Researcher: The target is a Knr4/Smi1-like domain-containing protein, with this sequence: MTEAEQLLARVAAEARATRPWGWDSLPAPVGPDTLARAEASLGFTLPPLLVALYTRIGDGGFGPEYGLLPLLEGKSSGGEPAAVEKYLAMRESDWGWPKGVLPISHWGCAMYACVDCRTADGQVLLFEPNGGDPRHAWFIDAPTLTAWLTAWLDGTGWYEEENDGMDLQPWQAPRSQTTSAHE

The starting design is a 94-residue minibinder: RRLFTFRSADGEFEHDDGQLARLFRWQARETGSPPITVREFLEQLRALGVEALDAERAEREMEEALPGVPIPSSAVQAFANKILIEAAMLERLR

How does it sit on the target?

Modeller: Every structure here is predicted, and every effect rests on a computed interface score, not a measurement. The binder mainly uses two helices. From helix 1, Q19 hydrogen-bonds to target Y66, R22 forms a salt bridge with target E65, and W26 lies against target L126, E128, F139 and L168. From helix 4, N81 bonds to the backbone of target N130, while I85, M89 and L93 cover a surface that includes target W95, M90 and A89.

Researcher: What does E86S do, in helix 4?

Modeller: It is predicted to impair binding. Binder E86 only grazes target C109 and A110, yet with serine the binder cannot be placed reliably. Such light contacts do not explain the result.

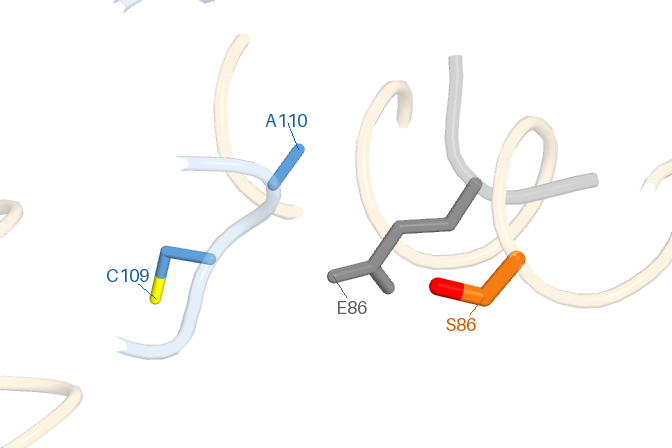
E86S beside target C109 and A110, with the old side chain gray, the new one orange and target residues blue. In every panel, a dashed line is a polar contact in that particular model; only those that persist from model to model count as bonds in the text.

Researcher: And the combination R1P/L20F/E86A/L93S?

Modeller: This variant is inferior to the start by the score. Originally, the binder's loop residue R1 meets target W21 and Y66, and L93 in helix 4 rests against target P81, E85 and A89. Binder L20, in helix 1, and E86 both brush target C109. Proline and serine may give up useful contacts, but the new pose is uncertain and no single replacement can be blamed.

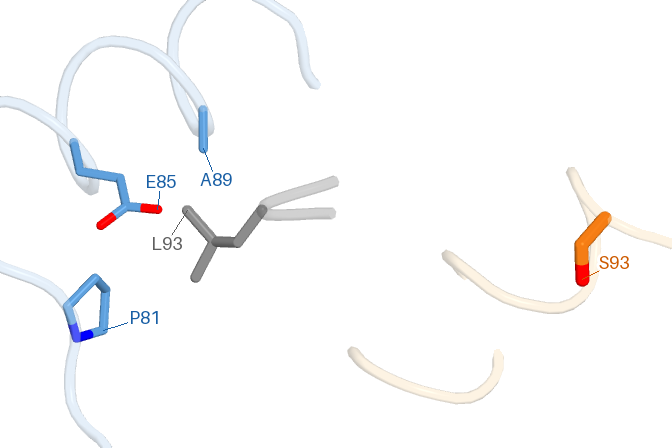
L93S near target P81, E85 and A89, with the variant laid onto the starting pose.

Researcher: How does Q19Y fare, in helix 1?

Modeller: The modelled interface deteriorates, so the start remains the incumbent. The glutamine fits against target Y66 and G108 and hydrogen-bonds to the former. A bulky ring may be unable to reproduce that fit, though there is no dependable pose to confirm it.

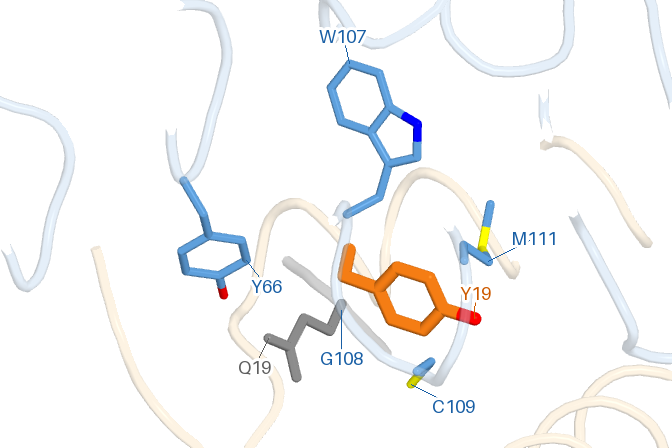
Q19Y among target Y66, W107, G108, C109 and M111.

Researcher: What about R29K, further along that helix?

Modeller: The predicted effect is neutral, and the replacement is not kept. Like arginine, lysine touches target G165 and forms a salt bridge with target D167, so either positive side chain seems to serve.

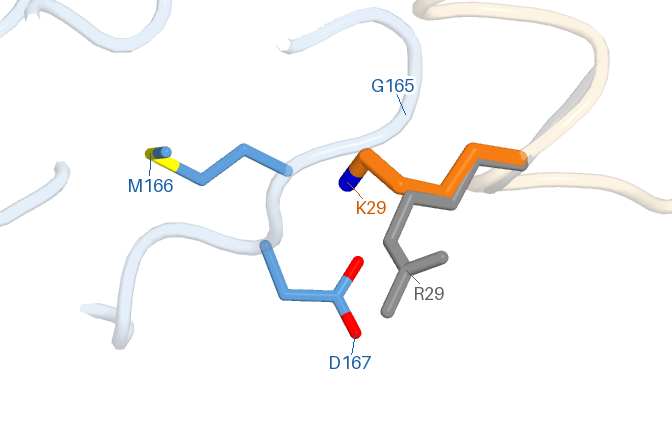
R29K beside target G165, M166 and D167.

Researcher: And its neighbour, E30R?

Modeller: That variant is predicted to bind far better and becomes the incumbent. Glutamate hardly reaches target F139, whereas arginine lies against it. Arginine suits aromatic surfaces, and the charge reversal plausibly helps near acidic target residues such as D167. Elsewhere, binder R25 gains contact with target E161, and binder M89 trades target K86 for F127.

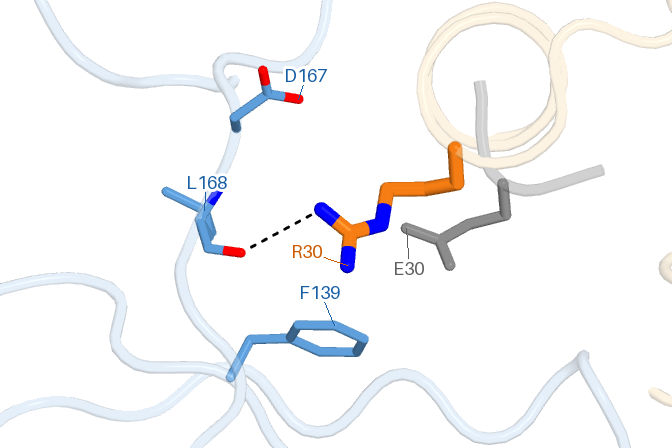
E30R with target F139, D167 and L168.

Researcher: With R30 in place, what does I85T do in helix 4?

Modeller: The predicted effect is negative, so isoleucine stays. It touches target W95, A110 and P129, and the smaller, more polar threonine loses P129. Binder E86 also loses a hydrogen bond to the backbone of target A110, suggesting that the fit at position 85 supports its neighbour.

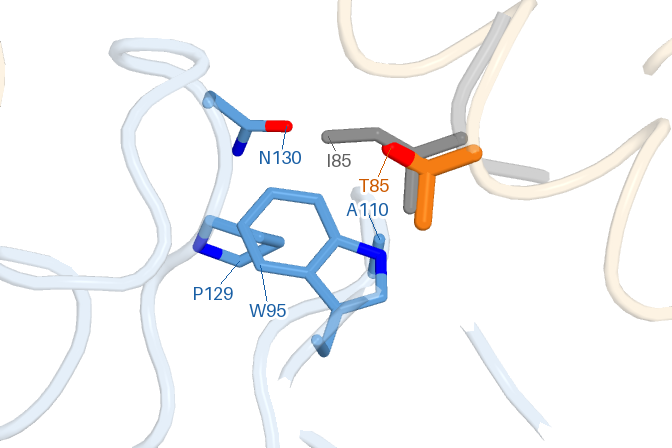
I85T among target W95, A110, P129 and N130.

Researcher: What happens with R1D/L23V/N81H/R92I?

Modeller: The modelled interface deteriorates sharply. In the incumbent, R1 touches target W21, L23 in helix 1 meets target C109 and N130, and N81 bonds to the backbone of target N130. Binder R92, in helix 4, engages target E92, S93 and D94. The variant has no trustworthy placement, so I cannot say which change matters most.

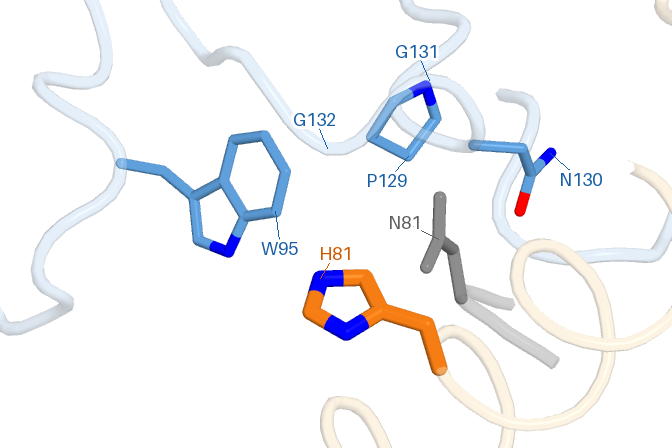
N81H near target W95, P129, N130, G131 and G132.

Researcher: And R92L alone?

Modeller: It is far superior by the score and joins E30R in the incumbent. Arginine offers a salt bridge to target D94 and a hydrogen bond to the backbone of target E92. Leucine gives these up and nestles against target A89, E92 and S93. Binder A78, N81 and E86 also gain contacts with target N130, G132 and A110, respectively. A compact nonpolar side chain may let the whole helix seat more closely.

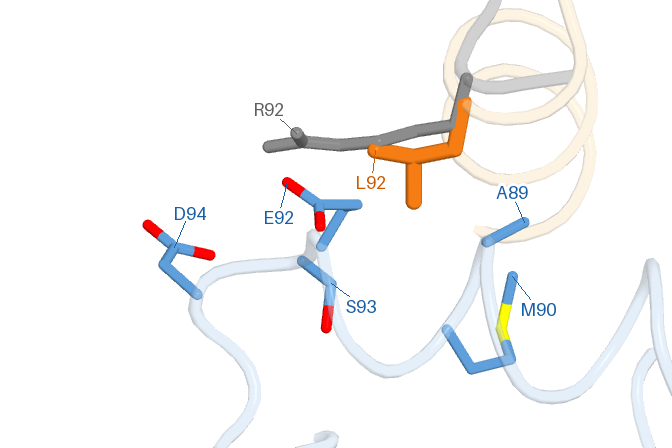
R92L beside target A89, M90, E92, S93 and D94.

Researcher: How does I85T behave on this background?

Modeller: It is predicted to bind far worse and is again set aside. Threonine touches target W95 and A110 but misses P129. Binder N81 loses target G132, and binder E86 loses its contact and hydrogen bond with target A110. Isoleucine's extra nonpolar bulk appears to hold this stretch in position.

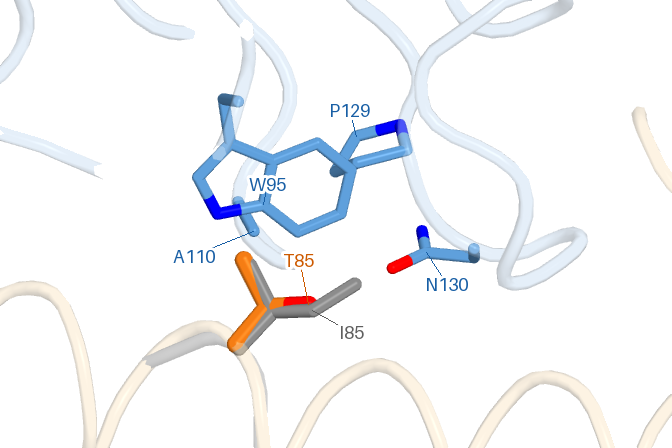
I85T with target W95, A110, P129 and N130.

Researcher: What about L90R, also in helix 4?

Modeller: The score is essentially unchanged, and the incumbent stands. Neither side chain makes lasting contact with the target, which probably explains the tolerance.

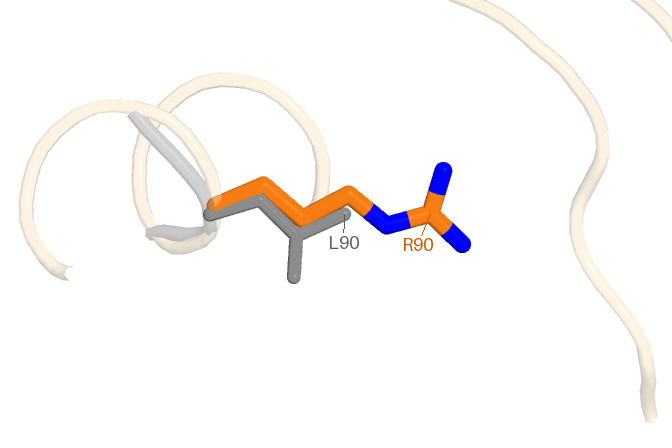
L90R, with no target residue close enough to draw.

Researcher: And E14T, in strand 2?

Modeller: It is level with the incumbent by the score and is not carried forward. Neither residue steadily touches the target. Elsewhere, binder R29 gains a hydrogen bond to the backbone of target D164, while binder R25 loses a salt bridge with target E161.

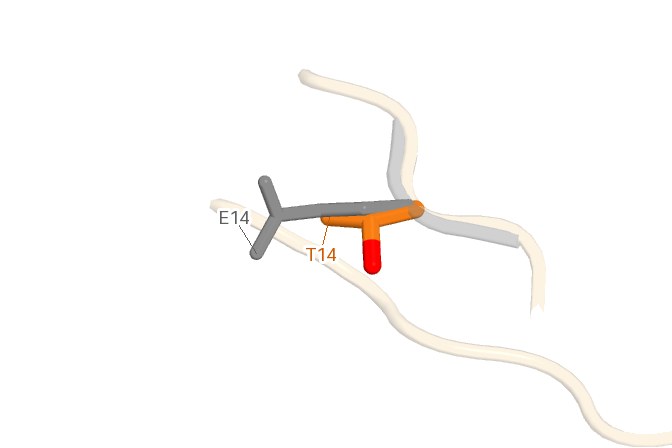
E14T, with no target residue near enough to show.

Researcher: What does D16P do in the same strand?

Modeller: It is predicted to impair binding severely, so aspartate stays. Binder D16 hydrogen-bonds to target Y66, which proline only skims. Binder R22 loses its own bond to Y66, binder R29 its bond to the backbone of target G165, and binder L92 its contact with target E92. Proline lacks a backbone NH and may also distort the strand.

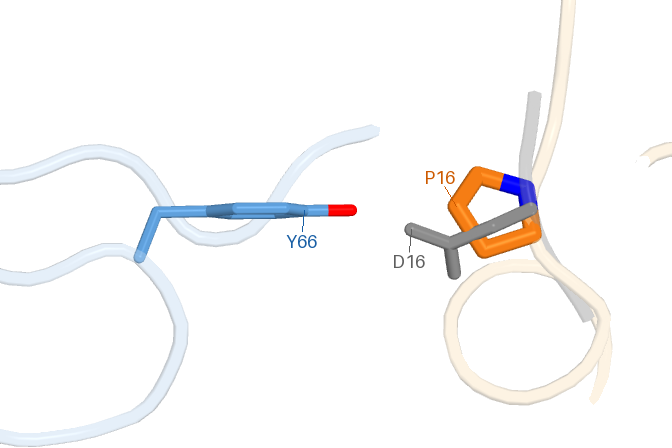
D16P beside target Y66.

Researcher: How about R29E/K82A/L84A/L90R?

Modeller: The modelled interface improves, and all these replacements enter the incumbent. Binder position 29 exchanges target G165 for M166, although the glutamate sits near the like charge of target D167. In helix 4, A82 keeps the lysine's contact with target C109 but not N130, while positions 84 and 90 stay off the interface. Binder R22, F79 and I85 gain contacts with target W158, C109 and A110, respectively, though other interactions go, including binder R25's salt bridge with target E161. Trimming the lysine might allow a closer fit, but no replacement can be credited individually, and L90R alone is neutral.

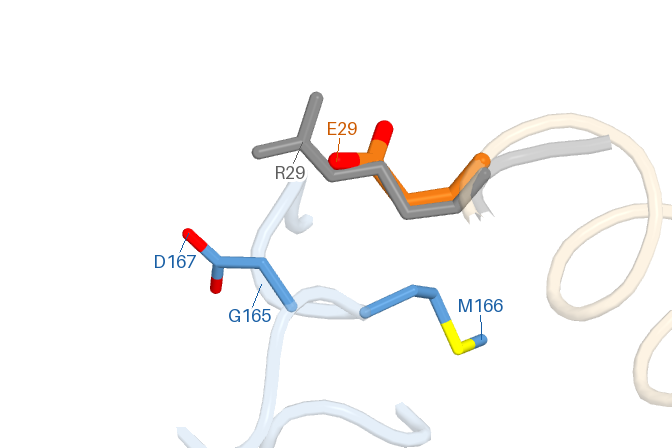
R29E near target G165, M166 and D167.

Researcher: What is the effect of L23S/W26K/I85Q/M89R, across both contact helices?

Modeller: The predicted effect is strongly negative, and none is kept. Binder S23 still touches target C109, but K26 reaches only target W158, abandoning tryptophan's broad patch around target L126, F139 and L168. Binder Q85 loses target P129. Binder R89 leaves methionine's site among target M90, W95, Y112 and F127, pairing with target E80 near the positive K86. New polar links, such as binder R30's salt bridge with target E128, apparently cannot repay the lost hydrophobic packing.

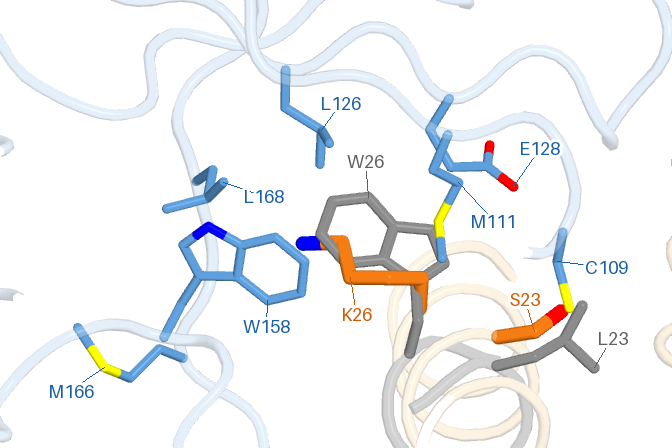
W26K and L23S with target residues including C109, L126, E128, W158 and L168.

Researcher: And R22N/N81Q/A88W/M89R, in the same helices?

Modeller: This variant is predicted to bind worse than the incumbent. Binder N22 keeps the bond to the backbone of target W107, but loses target W158 and swaps the salt bridge with target E65 for a hydrogen bond. Binder Q81 loses the bond to the backbone of target N130. Binder W88 extends alanine's contact with target W95 to M90 and S93, while binder R89 gives up the hydrophobic site and sits against the like-charged target K86. Both variants containing M89R lose ground, but neither isolates it.

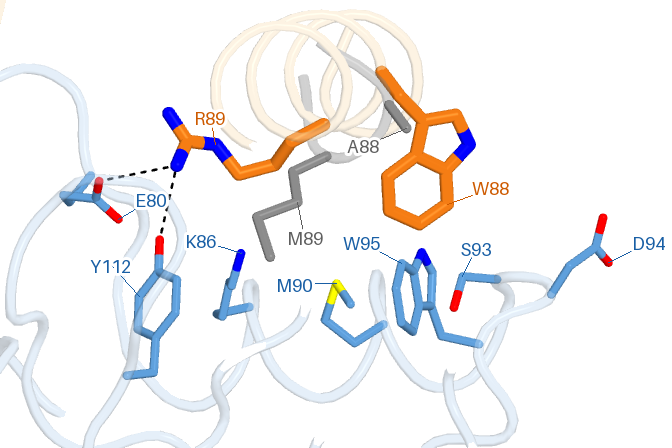
M89R and A88W with target residues including K86, M90, S93, W95 and Y112.

Researcher: Which design is best overall?

Modeller: The one carrying R29E/E30R/K82A/L84A/L90R/R92L. It is predicted to bind far better than the start, and its interface is modelled with confidence. Its sequence is: RRLFTFRSADGEFEHDDGQLARLFRWQAERTGSPPITVREFLEQLRALGVEALDAERAEREMEEALPGVPIPSSAVQAFANAIAIEAAMRELLR

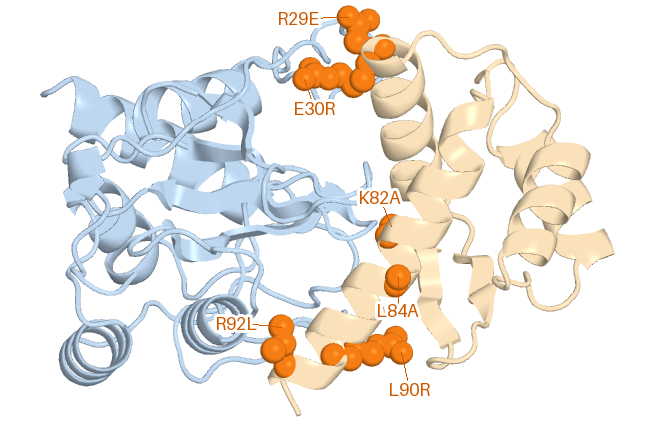
The whole final complex, with the target pale blue, the binder pale orange and side chains that differ from the start as orange spheres.

Researcher: What does this target want from a binder?

Modeller: The predictions favor close packing along two helices, supported by well-placed polar groups. The clearest preferences are arginine at binder position 30, against target F139, and leucine at 92, beside target E92 and S93. Single replacements also support keeping binder I85 against target W95 and P129, binder E86 by target C109 and A110, and binder D16 and Q19 as hydrogen-bond partners for target Y66.

With less certainty, because the evidence comes from combinations, they favor large hydrophobic side chains at binder positions 26, 89 and 93, arginine at 22 for target E65, and asparagine at 81 for the backbone of target N130. Binder positions 14, 29 and 90 tolerate the changes tried, and alanine is accommodated at 82 and 84. The predictions argue against proline at 16, tyrosine at 19, serine at 86, and polar or charged replacements at the hydrophobic anchors, even where they offer a new salt bridge.